# Editing a nanobody against an archaeal acylphosphatase

The target was an acylphosphatase from Archaea.

Target sequence: MPAVKITVHGIVQGVGYRALVAEIAKQFGIKGYIENMPDGSVEILAIGKKSKIEEFLKLINVDTKHGPQVHKIDSHAEEETDSYDTFEIS

Starting nanobody, numbered sequentially along the chain: QVQLQESGGGLVQAGGSLRLSCTYSGQTLNIVILGWFRQAPGKERETVATILVASGNIQYADAVKGRFTISRDNAKDTVYLEMNSLKPEDTAVYYCASLARRPTGRMRLNWGQGTQVTVSS

Co-folded model of the target and the binder:
């Protein structure tokens, strides 16, 4: 399965962003993980069909008044993998 | 923008039932996901149940599978959460949420004000 590593910058820790992203992933068939990073960013491994990952990248670009606010998303392709059966919050 | 209003929370004994309602209004045509989240004191907000609007596909958190039912009435712009076999660990503020697509391609997340559910042992 294609895999993409994603780094999300913004107001994205402690605001329910990981829970929201995990729900989007499950609804759209994306496997992998999401993790808070020490620098305040969020790291995501997204595993799925390329077209599904492209849609996922659009859906996680979230804005709200009180809660998650994405400022920048960086991504790059990773080696294909089948290491995940679901989408995990870690 | 989408506005959300929850109702139906309250105090109930373990094993009891509650039905939560959430009406949504405003710019609702581009809603992708509707659902319920909850937040217990000292914990992060977590998913309870969601509906993917286009397909009607439903997902539940493992902790509530078989006990909770999410449903939607499109004519009334209302999403429901029927909660049965309630446990003390279900005690939380329950939030209705919408994730909607904006013309710019960004997603807008909206929360309701929350409704308290307290399950006593």
């Amino acid at each position: 399965m294609p895999a993409v590593k994603i780094t999300v910058h913004g107001i994205v820790q402690g605001v329910g962003y990981r829970a929201l992203v995990a729900e989007i992933a499950k609804q759209f068939g994306i496997k992998g993980y999401i993790e808070n990073m020490p620098d305040g960013s969020v790291e995501i491994l997204a595993i799925g069909k390329k077209s599904k990952i492209e849609e996922f990248l659009k859906l996680i670009n979230v804005d709200t008044k009180h809660g998650p606010q994405v400022h920048k998303i960086d991504s790059h392709a990773e080696e294909e993998t089948d290491s995940y059966d679901t989408f995990e919050i870690s | 923008q989408v506005q959300l209003q929850e109702s139906g929370g309250g105090l109930v004994q373990a094993g009891g039932s509650l039905r939560l309602s959430c009406t949504y209004s405003g710019q609702t045509l581009n809603i992708v996901i509707l659902g319920w989240f909850r937040q217990a004191p000292g914990k992060e907000r977590e998913t309870v149940a969601t509906i993917l609007v286009a397909s009607g596909n439903i997902q539940y958190a493992d902790a509530v599978k078989g006990r909770f039912t999410i449903s939607r009435d499109n004519a009334k712009d209302t999403v429901y959460l029927e909660m049965n076999s309630l446990k003390p660990e279900d005690t939380a503020v329950y939030y209705c949420a919408s994730l909607a697509r904006r013309p710019t391609g960004r997603m807008r997340l909206n929360w309701g004000q929350g409704t308290q559910v307290t399950v006593s042992s």

All structures and binding effects described here were computed rather than measured, and may be mistaken.

## G105R

Gly105, in the nanobody's CDR3, had no persistent contact with the target. Replacing it with arginine left predicted binding about level, so the starting design remained the reference. The new side chain only grazed the target's Lys58 and Asn61, while the binder's Arg106 lost its hydrogen bond to Asn61.

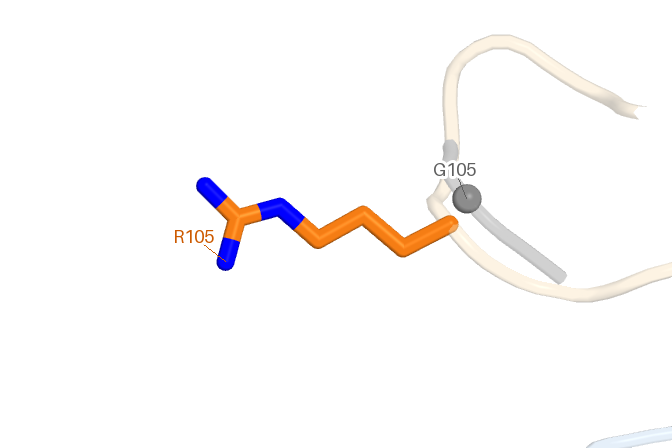
G105R is shown with no target residue near enough to draw; close-ups color the old side chain gray, the new one orange and target residues blue. Only one of the repeated predictions is pictured each time, with dashes for its possible hydrogen bonds; a bond that most other predictions lack is treated as absent in the text.

## Q59E and R106L

Gln59 in CDR2 rested against the target's Gln27. Arg106 in CDR3 lay on the target's Asp63 and hydrogen-bonded to Asn61 and the backbone of Val62 and Val70. The double mutant roughly tied with the reference in the prediction and was not kept. Glu59 preserved its packing, whereas Leu106 merely leaned on the target's Asn61. The contacts did not explain why losing the hydrogen bonds cost so little.

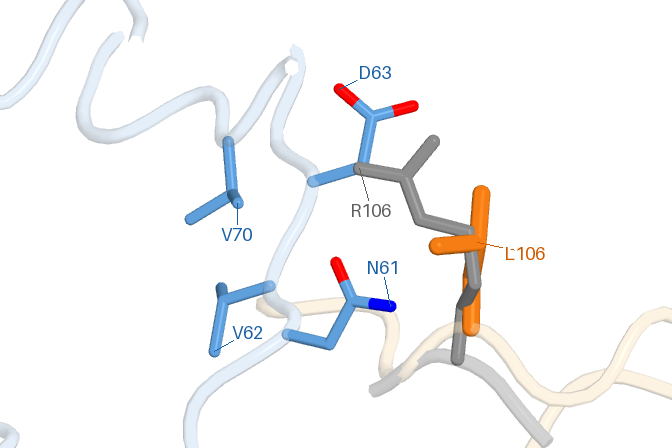
R106L is shown with the target's Asn61, Val62, Asp63 and Val70.

## R108P

Arg108 in CDR3 packed against the target's Asp63 and formed a salt bridge with it. Proline made little difference to predicted binding, and the reference stood. Pro108 hardly reached Asp63, and the binder's Arg102 also lost its bridge there, although Leu99 gained packing on the target's Leu59. The charge at position 108 appeared dispensable.

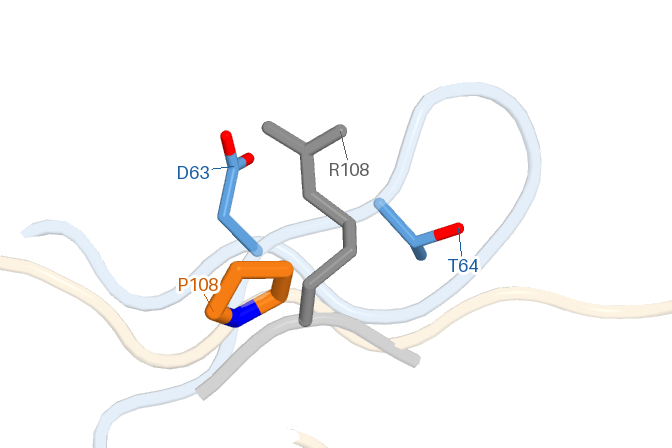
R108P is shown with the target's Asp63 and Thr64.

## I33Y

Ile33 in CDR1 sat against Ile24 on a target helix. The tyrosine mutant was a far poorer predicted binder and was discarded. It could not be placed reliably on the target, perhaps because the aromatic ring was too bulky for a site that suited isoleucine.

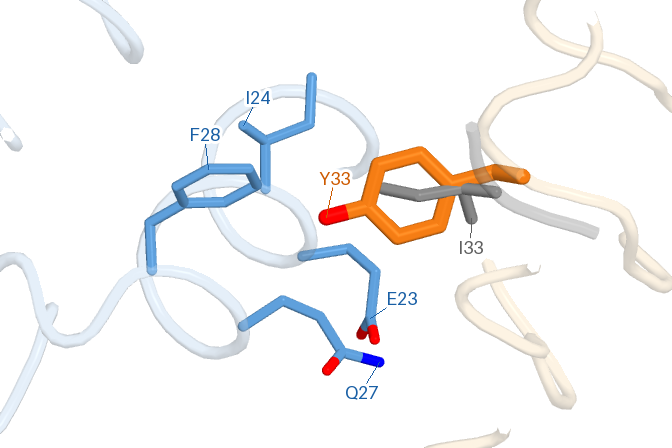
I33Y is shown with the target's Glu23, Ile24, Gln27 and Phe28.

## M107A

Met107 in CDR3 packed on the target's Leu59 and Val62, and its backbone hydrogen-bonded to that of Asn61 and Asp63. Alanine was predicted to boost binding, and this mutant became the reference. Ala107 retained the backbone pairing and the Leu59 contact, while the binder's Val32 and Leu99 now also packed on Leu59. The smaller side chain probably let these neighbors close in.

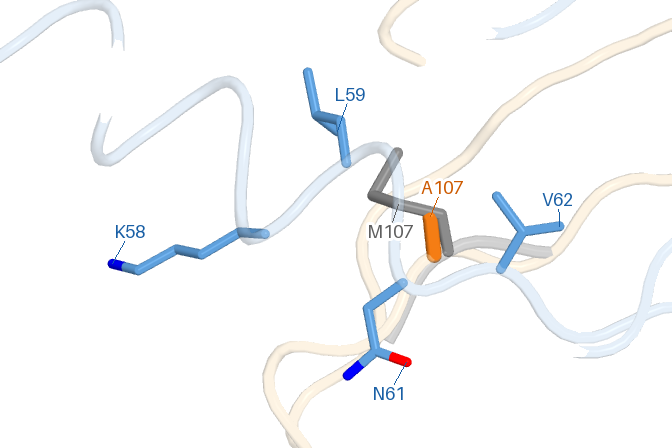
M107A is shown with the target's Lys58, Leu59, Asn61 and Val62.

## L52S and V53P

In CDR2, Leu52 lay against the target's Phe28, while Val53 had no lasting target contact. The mutant carrying serine and proline came out ahead in the prediction, and both edits were carried forward. Ser52 only brushed the target's Gln27, and Pro53 stayed clear of the interface. The contacts offered no explanation, and neither edit could be credited alone, though proline may have stiffened the loop.

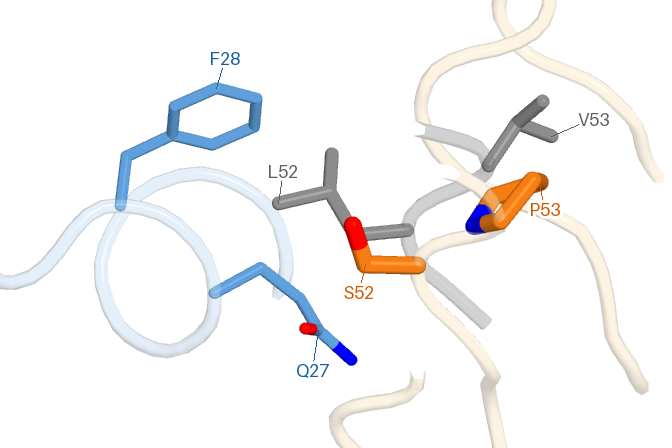
L52S and V53P are shown with the target's Gln27 and Phe28.

## R106Y

The binder's Arg106 now packed on the target's Asn61 and Asp63, with hydrogen bonds to Asn61 and the Val62 and Val70 backbone. Tyrosine was predicted to diminish binding and was dropped. It kept only the packing on Asn61. Arginine's guanidinium group can donate to several oxygens at once, which probably mattered in this reference, although leucine had been tolerated earlier alongside Q59E.

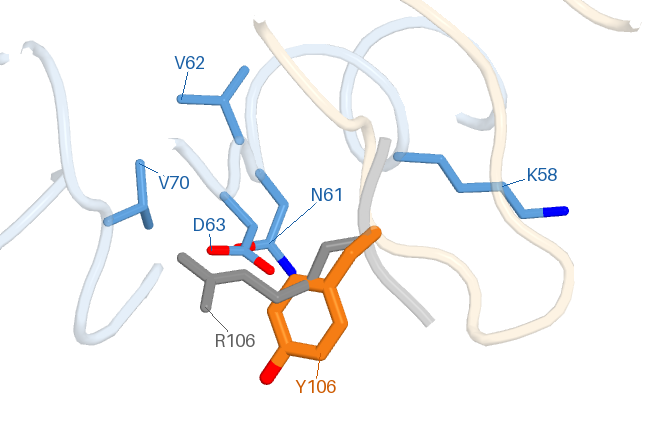
R106Y is shown with the target's Lys58, Asn61, Val62, Asp63 and Val70.

## I33V and I51L

Ile33 in CDR1 packed on the target's Ile24 and Gln27, the latter also lightly touched by Ile51 in CDR2. This mutant came out behind in the prediction, leaving the reference in place. Both new residues only skimmed Gln27, and the binder's Trp111 lost a hydrogen bond to the target's His66 backbone. Valine may have been too short to reach Ile24, but I51L could also have contributed.

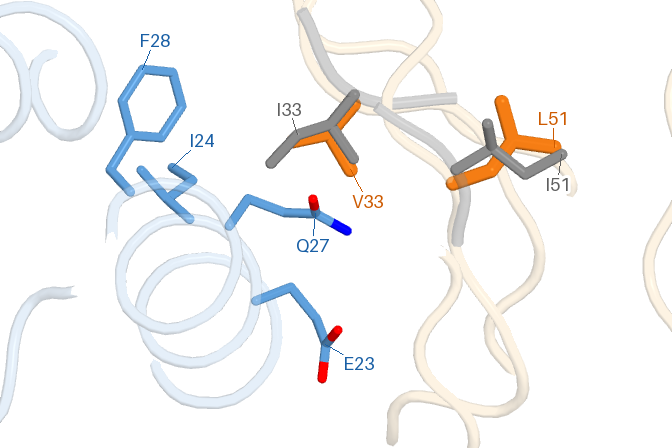
I33V and I51L are shown with the target's Glu23, Ile24, Gln27 and Phe28.

## V32G and L109F

Val32 in CDR1 rested on the target's Leu59. Leu109 in CDR3 packed on the target's Leu20 and Thr64, with backbone hydrogen bonds to Asp63 and Thr64. Together the edits were predicted to diminish binding sharply, and neither was retained. Gly32 lost contact, whereas Phe109 kept leucine's interactions and also reached the target's Val62 and Pro68. Lost hydrophobic packing at 32 was a plausible cause, but crowding by the ring could not be excluded.

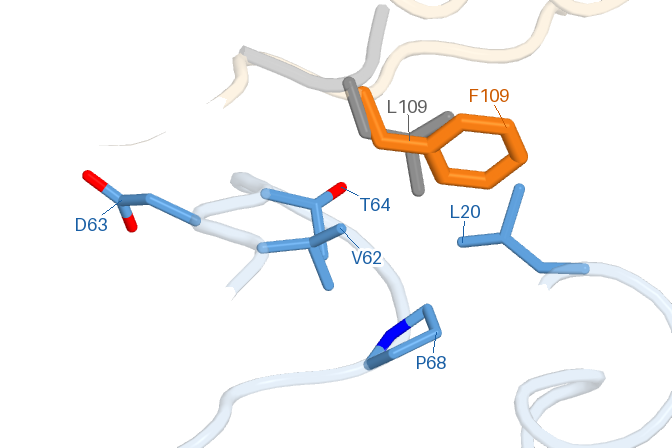
L109F is shown with the target's Leu20, Val62, Asp63, Thr64 and Pro68.

## I33P and R106P

The binder's Ile33 lay on the target's Ile24 and Gln27, and Arg106 was bonded to Asn61, Val62 and Val70. With proline at both positions, the mutant fell far behind in the prediction and was set aside. No dependable binding arrangement emerged. Either proline could have distorted its loop, besides removing a contacting side chain.

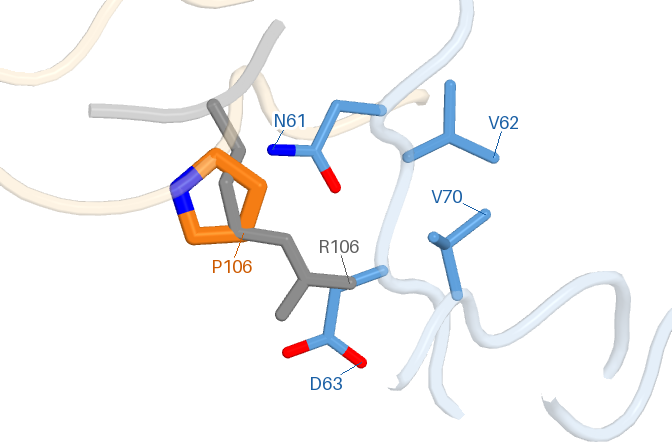
R106P is shown with the target's Asn61, Val62, Asp63 and Val70.

## G105R and R108S

In CDR3, Gly105 had no regular target contact, and Arg108 formed a salt bridge with the target's Asp63. The double mutant was a better predicted binder and became the reference. Arg105 remained free, and Ser108 scarcely met Asp63. Elsewhere, the binder's Glu44 gained a hydrogen bond to the target's Gly16 backbone, and Leu109 packed on Val62. A subtle reseating may have helped. Although G105R had been neutral in the starting design, R108S was never tested alone, so the gain belonged to the pair.

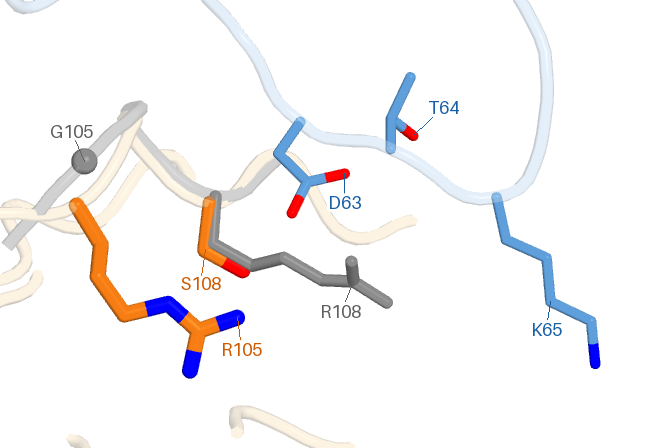
G105R and R108S are shown with the target's Asp63, Thr64 and Lys65.

## R106W

The binder's Arg106 still hydrogen-bonded to the target's Asn61 and the Val62 and Val70 backbone. Tryptophan gave a much poorer predicted binder and was not adopted. Its ring packed on the target's Asn61 and Asp63 but made none of those bonds, suggesting that packing was an inadequate substitute in this reference.

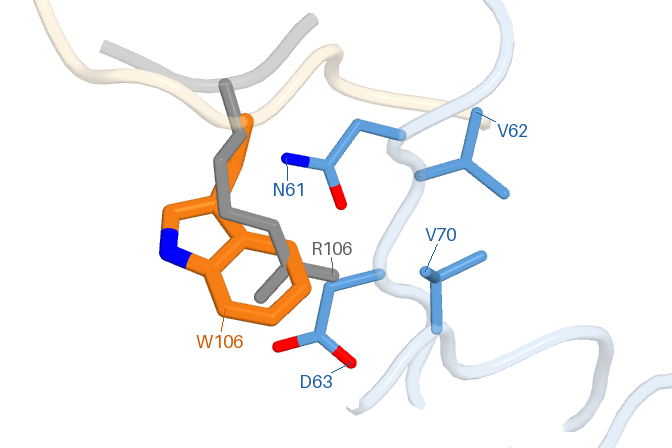
R106W is shown with the target's Asn61, Val62, Asp63 and Val70.

## L109G

The binder's Leu109 packed on the target's Leu20, Val62 and Thr64, and its backbone bonded to Asp63 and Thr64. Glycine was predicted to diminish binding greatly, so leucine stayed. Only the backbone pairing with Asp63 survived. Removing the side chain probably left a hydrophobic gap and loosened the loop.

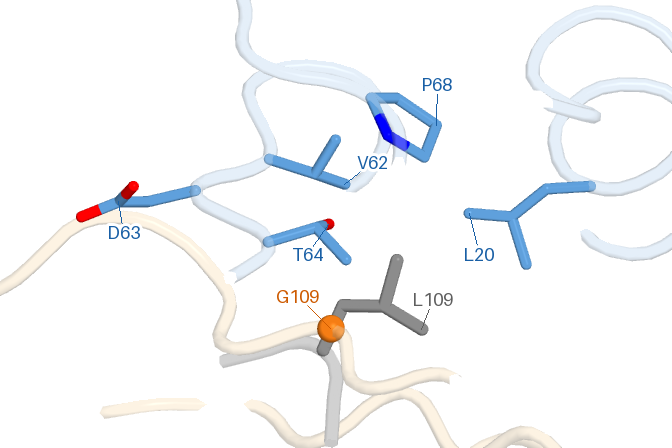
L109G is shown with the target's Leu20, Val62, Asp63, Thr64 and Pro68.

## R106V

Valine replaced the binder's Arg106, the hydrogen-bond partner of the target's Asn61, Val62 and Val70. The mutant came out well behind in the prediction and was abandoned. Val106 only packed on the target's Asp63, and the binder's Arg105 lay near the target's similarly charged Lys58. Missing hydrogen bonds, perhaps compounded by repulsion, were the likely cause.

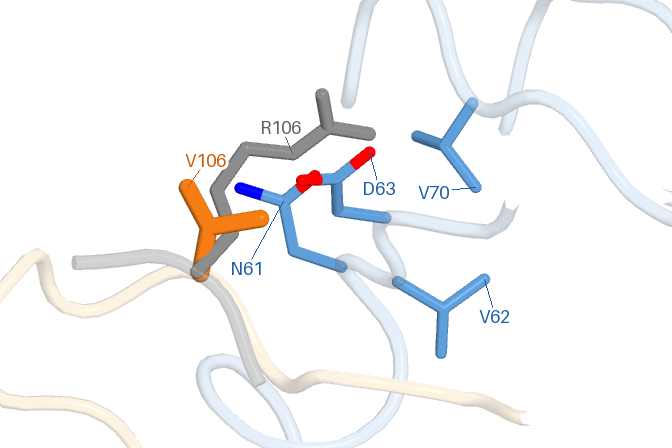
R106V is shown with the target's Asn61, Val62, Asp63 and Val70.

## S108E

Ser108 in CDR3 made only glancing contact with the target's Asp63. Predicted binding was essentially unchanged with glutamate, and the reference kept serine. Glu108 likewise hardly touched Asp63, which probably explained why a negative charge was tolerated.

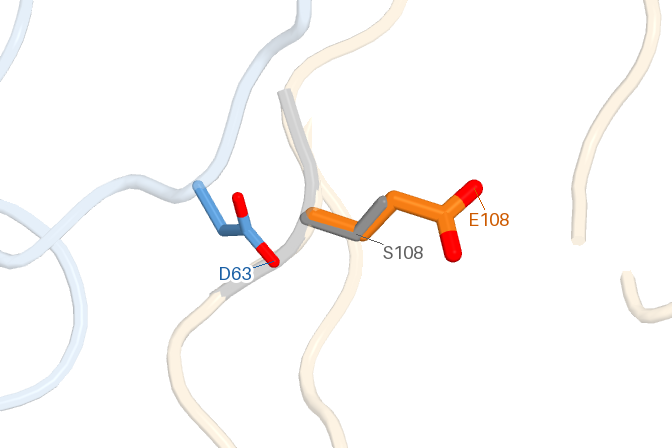
S108E is shown with the target's Asp63.

## I33Y and R101K

Ile33 in CDR1 packed on the target's Glu23, Ile24 and Gln27, while Arg101 in CDR3 formed a salt bridge with Glu55. This mutant was a far poorer predicted binder and was not kept. Tyr33 shifted onto the target's Leu20 and Glu23, and Lys101 only grazed Glu55 and Leu59. Since I33Y alone had already caused a large predicted loss, tyrosine was the likelier cause, leaving lysine's effect unresolved.

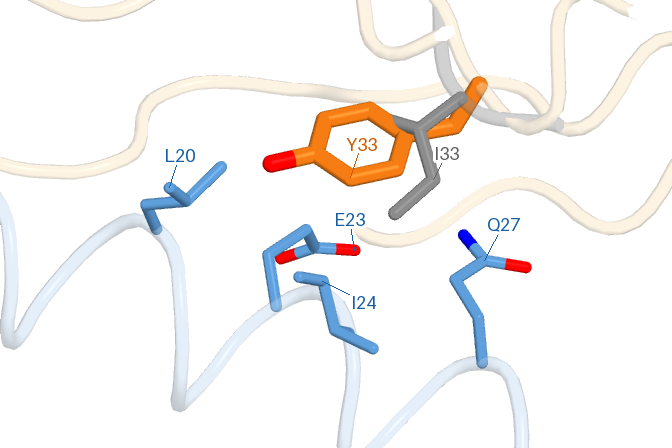
I33Y is shown with the target's Leu20, Glu23, Ile24 and Gln27.

## The final design

The best design carried L52S, V53P, G105R, M107A and R108S. It was a far better predicted binder than the start, with a confidently modelled interface.

Final sequence: QVQLQESGGGLVQAGGSLRLSCTYSGQTLNIVILGWFRQAPGKERETVATISPASGNIQYADAVKGRFTISRDNAKDTVYLEMNSLKPEDTAVYYCASLARRPTRRASLNWGQGTQVTVSS

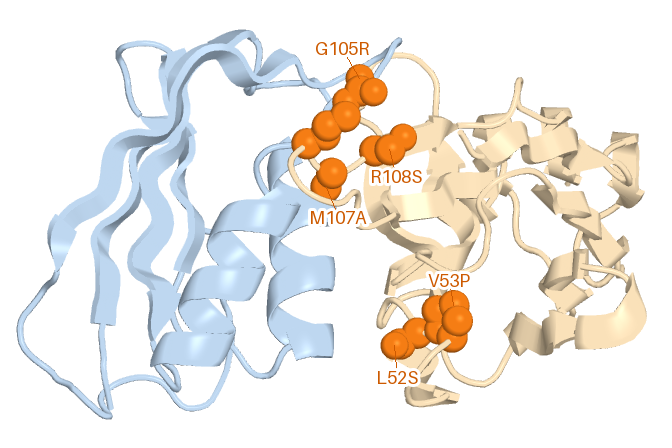
The final complex is shown with the target pale blue, the binder pale orange and side chains differing from the start as orange spheres.

## What the target wanted from a binder

The predictions favored a CDR3 paired backbone to backbone with the target's Asn61 and Asp63. Within it, they favored small alanine at 107, leucine at 109 against the target's Leu20 and Val62, and arginine at 106 for hydrogen bonding. Binder position 108 needed no positive charge. In CDR1, isoleucine at 33 suited the target helix around Ile24, and Val32 covered Phe28 and Leu59.

The modelled interface also included salt bridges from the binder's Glu44, Arg101 and Arg102 to the target's Arg18, Glu55 and Asp63, respectively, and hydrogen bonds from the binder's Thr50 to Glu23 and Gln27, though none of these residues was tested alone.

The predictions argued against tyrosine at binder position 33, glycine at 109, and aromatic residues or valine at 106. Valine or proline at 33, proline at 106, glycine at 32 and phenylalanine at 109 were also suspect, but appeared only in double mutants.